# An antibody Fv modelled against a PemK/MazF family toxin

The starting design was an antibody Fv set against a type II toxin-antitoxin system PemK/MazF family toxin from Pseudonocardiales. All structures and effects described here came from computation, not experiment.

Target sequence: MIRRGEVWAYKPVIPRPGISTLRLIVSADALNAAEHLNHVLAVHILDQDLESELLAPRIGEHGWALVTTVERVVRSRLIEKVGEATSAEIAQVTNGLRVALALDPPPA

Starting design: VH: QVQLQQSGAELVRPGTSVKISCKASGYTSKNYFIGWVKQRPGHGLEWIGDILISSGVTNYNEKFKGKATLTADTSSSTAYMQLSSLTSEDSAVYFCATGYPWHEYWGQGTTLTVSS VL: DIQMTQSSSSFSVSLGDRTTITCKASEDIDEYLAWFQQKPGNAPRLLISGASNLQTGVPSRFSGSGSGKDYTLSITSLQTEDVATYYCQQNLGAIDTFGGGTKLEIK

This is the structural model for those sequences.
């Protein structure tokens, strides 16, 4: 089962030169568990440091998770889990997504 | 321009193994999958599996697990498919293909003949 | 695995006629479908991606449609160069399964 914070090798569905084949899962595990749905949500992991801890935090040895790349990914084309983000790295990505999507702060 | 060049035709005996190569050129990165397809007369096209050139991550059609082994040499952008325990059923043309996800680029094909 | 069925293995058609080739998936494939043309001795050539998106350089007489499990390739004015075998392929699954192929012949 696919989990939030996992890093997966992915067969892309939209052809672009140099498109990343690594994805960090960012959808909630309730969505991830709904296996009748063809998609989950992920961001691209790039091999290039964009020098932004907010928008492209480092994810261990895998690279940088650019939050503005958030997209639907085809569940069955997530081929192999290759790692996991730490709780701190997930929190950084979550914060970047909140800022990038202009989401309200969590309730107090 | 992306091009895929495959190794030449093979004539082999049953029970042996063969290794077919597919060299990619024209990509500026190593972040792409090479897929493999079998075509026997009267059987159409069968997807065997694919491999990510940059890392060697493989993905197989269950039907071909144990028959086909996919490897890659990242530095030369070359994918390999080894077929083992060959029988007459393995006689076919084998293609490599790439170009996410709709396989725009194809190799020229490699004819394998397994003859007793 | 998602199975792809092309119910007709061959058609004989006249030049200039409209023809359609059908493809059925074993499950809903959400338009993750491609059509290929293959002539003897050649590798397959991609015609249609995403069920309906015509590839660059493919004549406009080719079109694709469908949703769910059921897809069609249409050729509205058959030309001699369209004599070939046509395959559908699904791209929803982890493996990219093909249909059995449909051969077009000129009568």
């Amino acid at each position: 089962m696919i989990r939030r914070g996992e890093v997966w090798a992915y067969k892309p569905v939209i052809p672009r030169p140099g498109i990343s084949t690594l994805r960090l899962i960012v959808s909630a595990d309730a969505l991830n568990a709904a296996e009748h749905l063809n998609h989950v949500l992920a961001v691209h992991i790039l091999d290039q440091d964009l020098e932004s801890e907010l928008l492209a935090p480092r994810i261990g040895e895998h690279g940088w998770a650019l939050v503005t790349t958030v997209e639907r990914v085809v569940r069955s084309r997530l081929i192999e889990k290759v790692g996991e983000a730490t709780s701190a790295e997930i929190a950084q990505v979550t914060n970047g997504l909140r800022v990038a999507l202009a989401l309200d702060p969590p309730p107090a | 321009q992306v091009q895929l060049q495959q190794s030449g035709a093979e004539l082999v005996r049953p029970g042996t193994s063969v290794k077919i190569s597919c060299k990619a050129s024209g990509y500026t990165s190593k972040n792409y999958f090479i897929g493999w397809v079998k075509q026997r007369p009267g059987h159409g096209l069968e997807w065997i599996g694919d491999i990510l050139i940059s890392s060697g991550v493989t993905n197989y059609n269950e039907k071909f697990k144990g028959k086909a082994t996919l490897t890659a040499d990242t530095s030369s952008s070359t994918a390999y498919m080894q077929l083992s325990s060959l029988t007459s059923e393995d006689s076919a043309v084998y293609f490599c293909a790439t170009g996410y996800p709709w396989h725009e680029y194809w190799g020229q094909g490699t004819t394998l003949t397994v003859s007793s | 695995d998602i199975q792809m069925t092309q119910s007709s293995s061959s058609f004989s058609v006249s030049l200039g006629d409209r023809t359609t080739i059908t493809c059925k998936a074993s499950e809903d494939i959400d338009e993750y479908l491609a059509w290929f043309q293959q002539k003897p001795g050649n590798a397959p050539r991609l015609l249609i991606s995403g069920a309906s998106n015509l590839q660059t350089g493919v004549p406009s007489r080719f079109s694709g449609s469908g949703s769910g499990k059921d897809y069609t390739l249409s050729i509205t004015s058959l030309q001699t160069e369209d004599v070939a075998t046509y395959y559908c392929q699904q791209n929803l699954g982890a493996i990219d399964t093909f249909g059995g192929g449909t051969k077009l012949e000129i009568k």

Residues are numbered sequentially along each chain, and binder residues are marked heavy or light. The heavy chain lay across target residues A9 to T21 and reached I79 and E80. The light chain met the target around V13, N38, H39 and V74 to R77. Heavy D50 and light D96 both formed salt bridges with target K11, and light D96 also paired with target R77.

## The rim and the light-chain loops

The first design combined heavy N59Y + light D30S + light N91D. Heavy N59 had packed on target I79, light D30 had grazed target N38 and H39, and light N91 had made a backbone hydrogen bond with target R77. With these substitutions, the predicted association deteriorated sharply. No reliable pose emerged to show which was responsible, and the starting design remained the current lead.

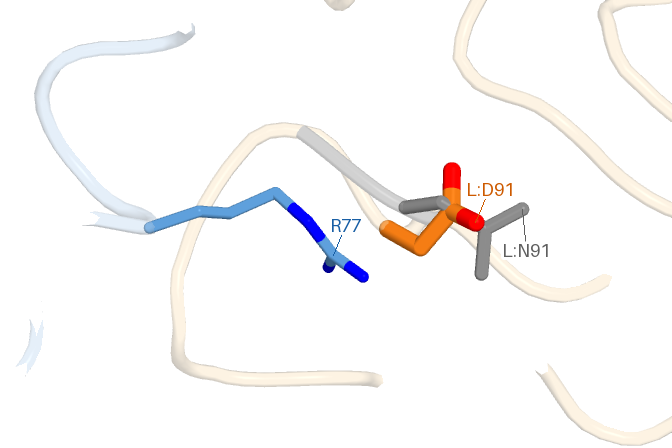
Light N91D near target R77, overlaid on the starting pose, with the old side chain gray, the new one orange and target residues blue. Throughout, dashed lines are the polar contacts of just the one model drawn; only those that persist from model to model count as bonds in the text.

Heavy V57I + P101I replaced a valine resting on target A9 and E80 and a proline resting on target V13 and P15. Predicted binding went up, and this became the current lead. Heavy I57 retained E80, heavy I101 only brushed target I14 and P15, and heavy W102 left P15. These sparser contacts did not explain the gain.

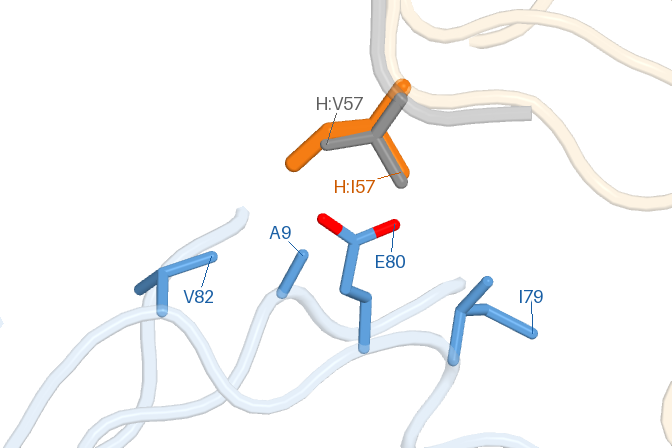
Heavy V57I with target A9, I79, E80 and V82.

In heavy S29Q + light Y32R, the serine had skimmed target G18, while the tyrosine had packed on target V13, H39 and V74 and hydrogen-bonded to H39. Given this pair, the binder was expected to bind far worse. The glutamine still skimmed G18, but the arginine kept only V13 and approached target R72. Lost aromatic packing and repulsion between like charges were plausible causes.

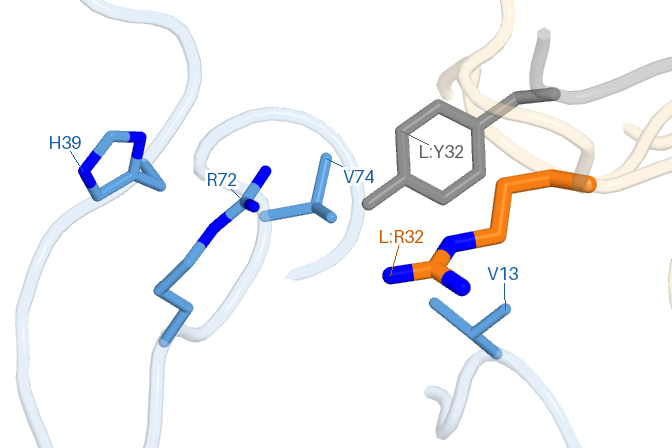
Light Y32R with target V13, H39, R72 and V74.

Light N91Q lengthened the asparagine that had made a backbone hydrogen bond with target R77. The complex was predicted to form more readily, and the substitution was carried forward. The glutamine kept that bond and reached target V13, probably thanks to its extra methylene. Heavy I101 also gained a backbone-to-backbone hydrogen bond with target P15 and packing on R16.

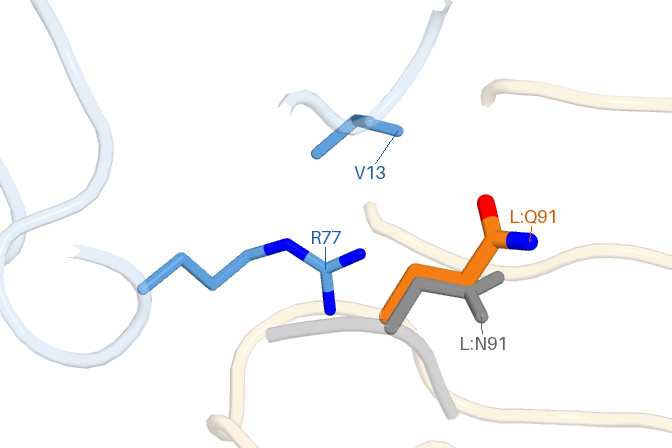
Light N91Q with target V13 and R77.

## Around target K11 and R77

Heavy I101G + light A94S altered that isoleucine at target P15 and R16, along with an alanine linked to target K11 by a backbone hydrogen bond. The modelled association weakened, so the current lead stood. The serine kept its bond, whereas the glycine made no lasting contact. Losing the hold on P15 may have mattered, though neither substitution was isolated here.

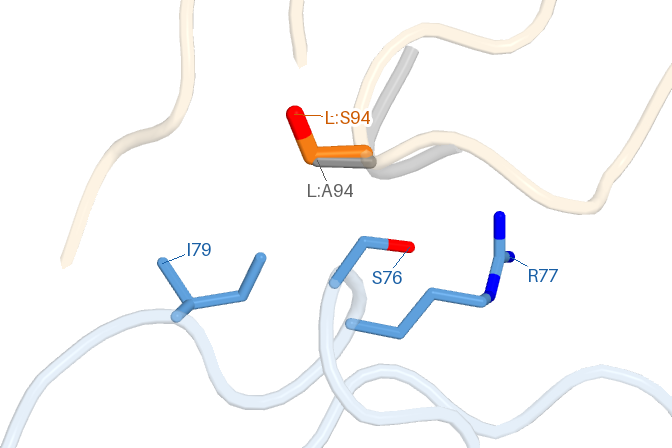
Light A94S with target S76, R77 and I79.

Light D96E extended the aspartate bridging target K11 and R77. Predicted binding fell steeply. Both salt bridges survived, and new contacts appeared from heavy W102 to K11 and light A94 to target S76, but heavy I101 lost target P15 and R16. The longer acid may have preserved the charge pairing at the cost of shifting the surrounding loops.

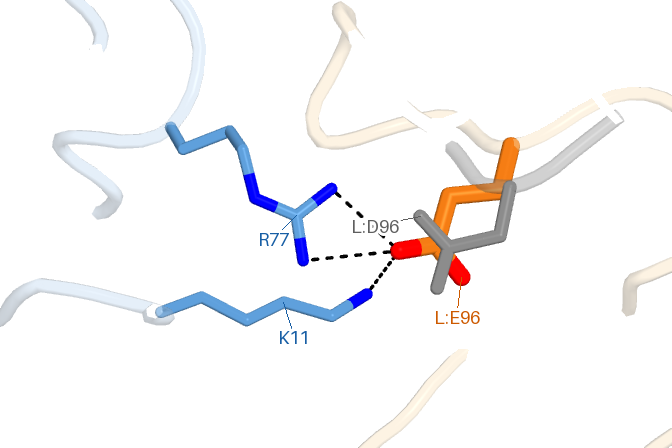
Light D96E with target K11 and R77.

Light G93S + A94S changed residues that made backbone hydrogen bonds with target R77 and K11, respectively. This design was expected to bind much worse. Both bonds persisted, yet heavy I101 again let go of target P15 and R16. Added bulk, or the loss of glycine's backbone freedom, may have disturbed the fit.

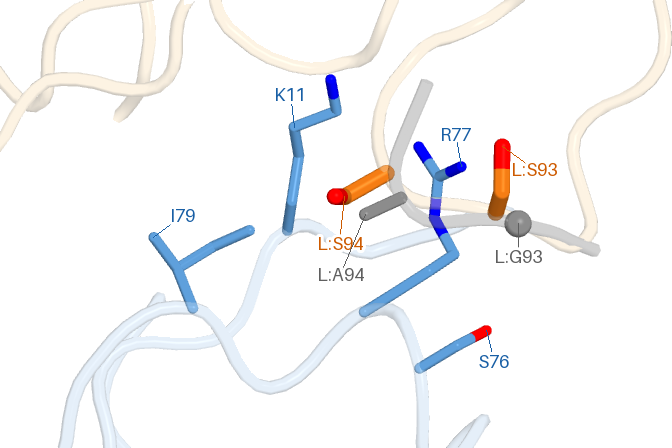
Light G93S + A94S with target K11, S76, R77 and I79.

Heavy D50G + light D96W removed both acids paired with target K11, the second of which also held R77. The complex was predicted to form far less readily and had no dependable pose. Leaving these positive charges without partners, while introducing a bulky ring, was the likely reason.

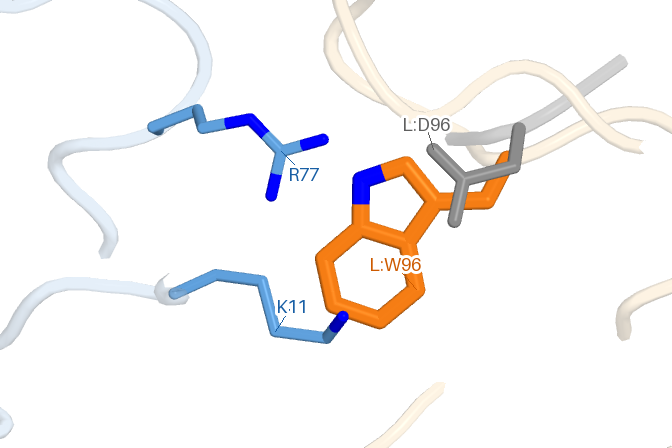
Light D96W with target K11 and R77.

## The heavy-chain face

Heavy Y32S + F33W + I101G replaced a tyrosine grazing target T21, a phenylalanine on target Y10 and K11, and the isoleucine at target P15 and R16. The predicted association improved, making this the current lead. The serine made no stable contact, and the glycine this time kept the backbone bond with P15. The tryptophan retained Y10 and K11, reached target I79 and hydrogen-bonded to the Y10 backbone. Its larger ring and NH donor offered a plausible explanation, although it was never tried alone.

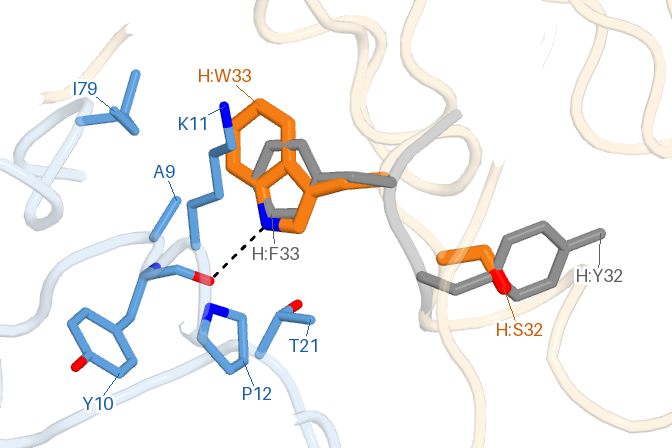
Heavy Y32S + F33W with target A9, Y10, K11, P12, T21 and I79.

Heavy I57F put a ring in place of the isoleucine on target E80. Computed binding dropped sharply. The phenylalanine touched target A9, E80 and V82, and heavy W102 gained contact with target V13 while light Q91 lost it. More contact was thus no guarantee of a better fit, and the ring may have displaced the binder from a position that smaller side chains allowed.

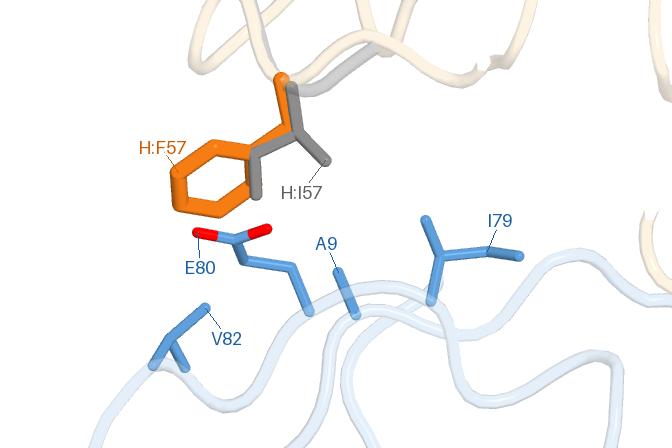
Heavy I57F with target A9, I79, E80 and V82.

In heavy S32Y + Y100V + E104S, only the original Y100 had a steady contact, with target P17. The binder was expected to bind about as before, and the current lead was kept. The valine still packed on P17, the restored tyrosine grazed target T21, and the new serine made no lasting contact. A smaller hydrophobic group apparently sufficed against the proline.

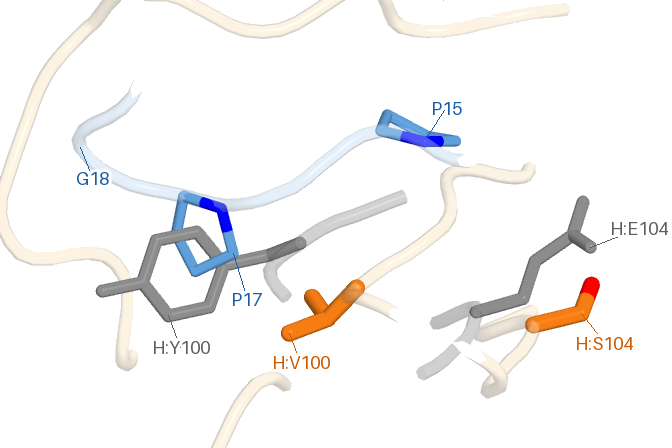
Heavy Y100V + E104S with target P15, P17 and G18.

## The light-chain loops and their heavy-chain neighbours

Light A94S was then tried alone, at the alanine with a backbone bond to target K11. The complex was predicted to form about as readily, leaving the current lead in place. The bond remained, as might be expected of one made through the backbone. This tolerance suggested that the partner substitutions had caused the earlier losses involving A94S, although the background had since changed.

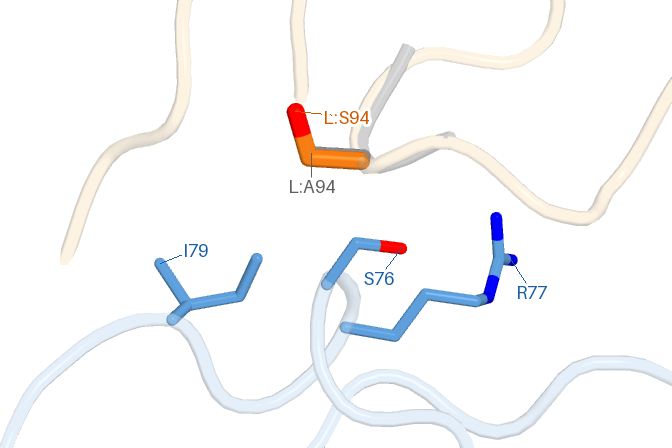
Light A94S with target S76, R77 and I79.

Heavy L52H + light G93L replaced a leucine packed on target T21 and the glycine with a backbone bond to target R77. The modelled association deteriorated greatly. The histidine hydrogen-bonded to T21, the new leucine kept the R77 bond, and light A94 gained packing on R77. These contacts did not account for the loss, but both designs that replaced light G93 fared poorly, hinting at a need for glycine.

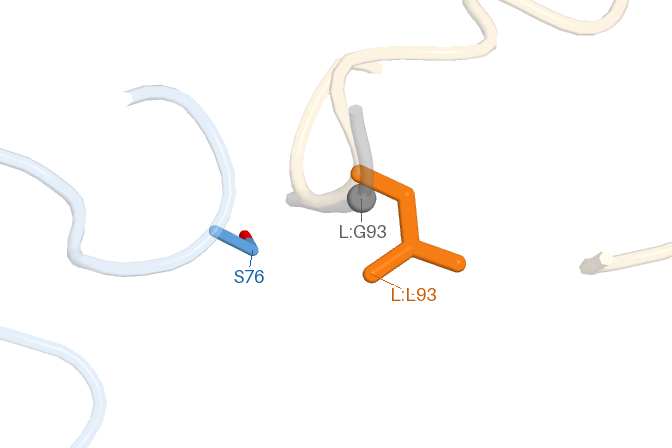
Light G93L with target S76.

Light Y32F removed the hydroxyl from the tyrosine that covered target V13, H39 and V74 and hydrogen-bonded to H39. Predicted binding went down. The ring still packed on H39 and V74, but the hydrogen bond disappeared, and neither it nor light Q91 retained V13. The hydroxyl probably helped to position the ring.

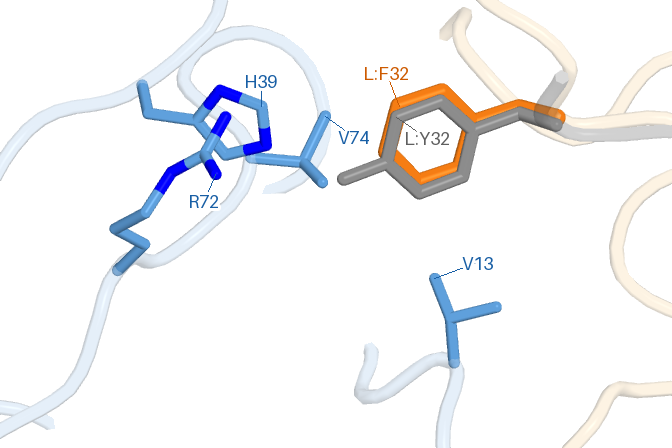
Light Y32F with target V13, H39, R72 and V74.

Heavy G101F + light D30E + light Y32A changed that same tyrosine, the glycine bonded to target P15, and an aspartate by then hydrogen-bonded to target N38. This design was expected to bind worse. The glutamate bonded to both N38 and H39, but the phenylalanine only brushed P15 and the alanine only brushed V13. The new polar contact apparently could not offset the lost ring packing and backbone bond.

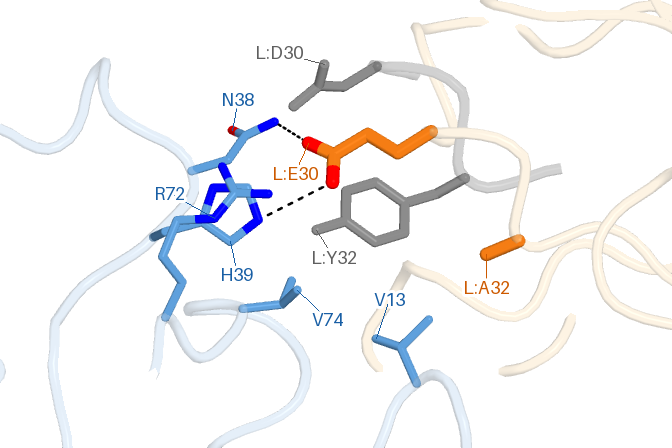
Light D30E + Y32A with target V13, N38, H39, R72 and V74.

Heavy S32Y + Y100V revisited the serine without a steady contact and the tyrosine on target P17, this time leaving heavy E104 intact. The complex was predicted to form about as readily, and the current lead was unchanged. The valine again packed on P17 and the restored tyrosine grazed target T21, suggesting that heavy E104S had made little difference.

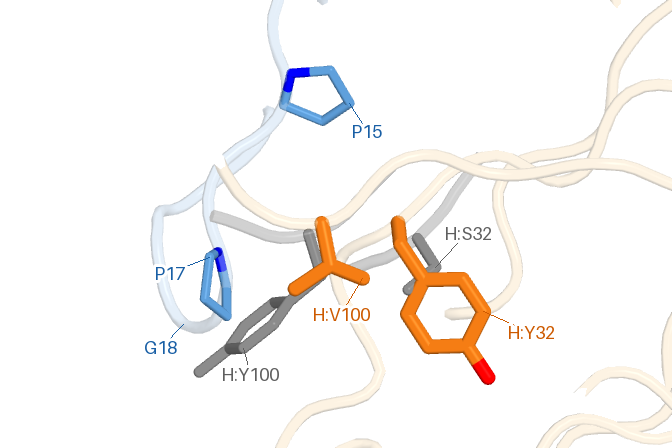
Heavy S32Y + Y100V with target P15, P17 and G18.

## The resulting interface

The best design carried heavy Y32S + F33W + V57I + P101G and light N91Q. It was predicted to bind far better than the starting design, with a confidently modelled interface that also included a salt bridge from heavy K30 to target D47.

Final design: VH: QVQLQQSGAELVRPGTSVKISCKASGYTSKNSWIGWVKQRPGHGLEWIGDILISSGITNYNEKFKGKATLTADTSSSTAYMQLSSLTSEDSAVYFCATGYGWHEYWGQGTTLTVSS VL: DIQMTQSSSSFSVSLGDRTTITCKASEDIDEYLAWFQQKPGNAPRLLISGASNLQTGVPSRFSGSGSGKDYTLSITSLQTEDVATYYCQQQLGAIDTFGGGTKLEIK

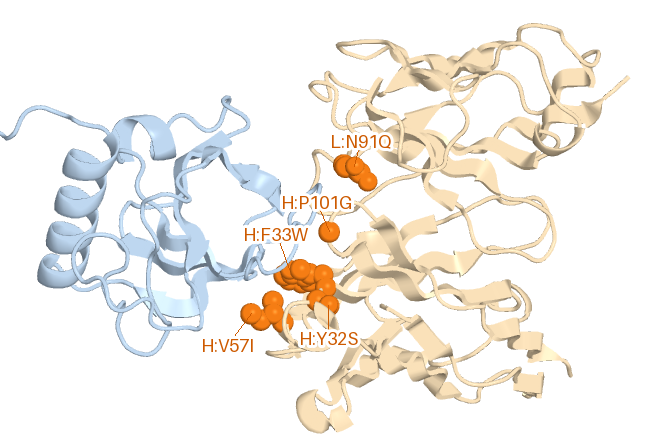
The whole final complex, with the target pale blue, the binder pale orange and side chains differing from the start as orange spheres.

Overall, the predictions favored acids at heavy 50 and light 96 against target K11 and R77, specifically aspartate at light 96. They favored tyrosine at light 32 against target V13, H39 and V74, and glutamine at light 91 reaching V13. The best combination also placed tryptophan at heavy 33 over target Y10, K11 and I79, a branched aliphatic side chain at heavy 57 beside target E80, and the heavy 101 backbone against target P15. Heavy 32, 100 and 104 and light 94 tolerated the substitutions tried. The predictions disfavored a ring at heavy 57 and a longer acid at light 96 and, less certainly because these came in combinations, a positive charge near target R72 or the replacement of light G93.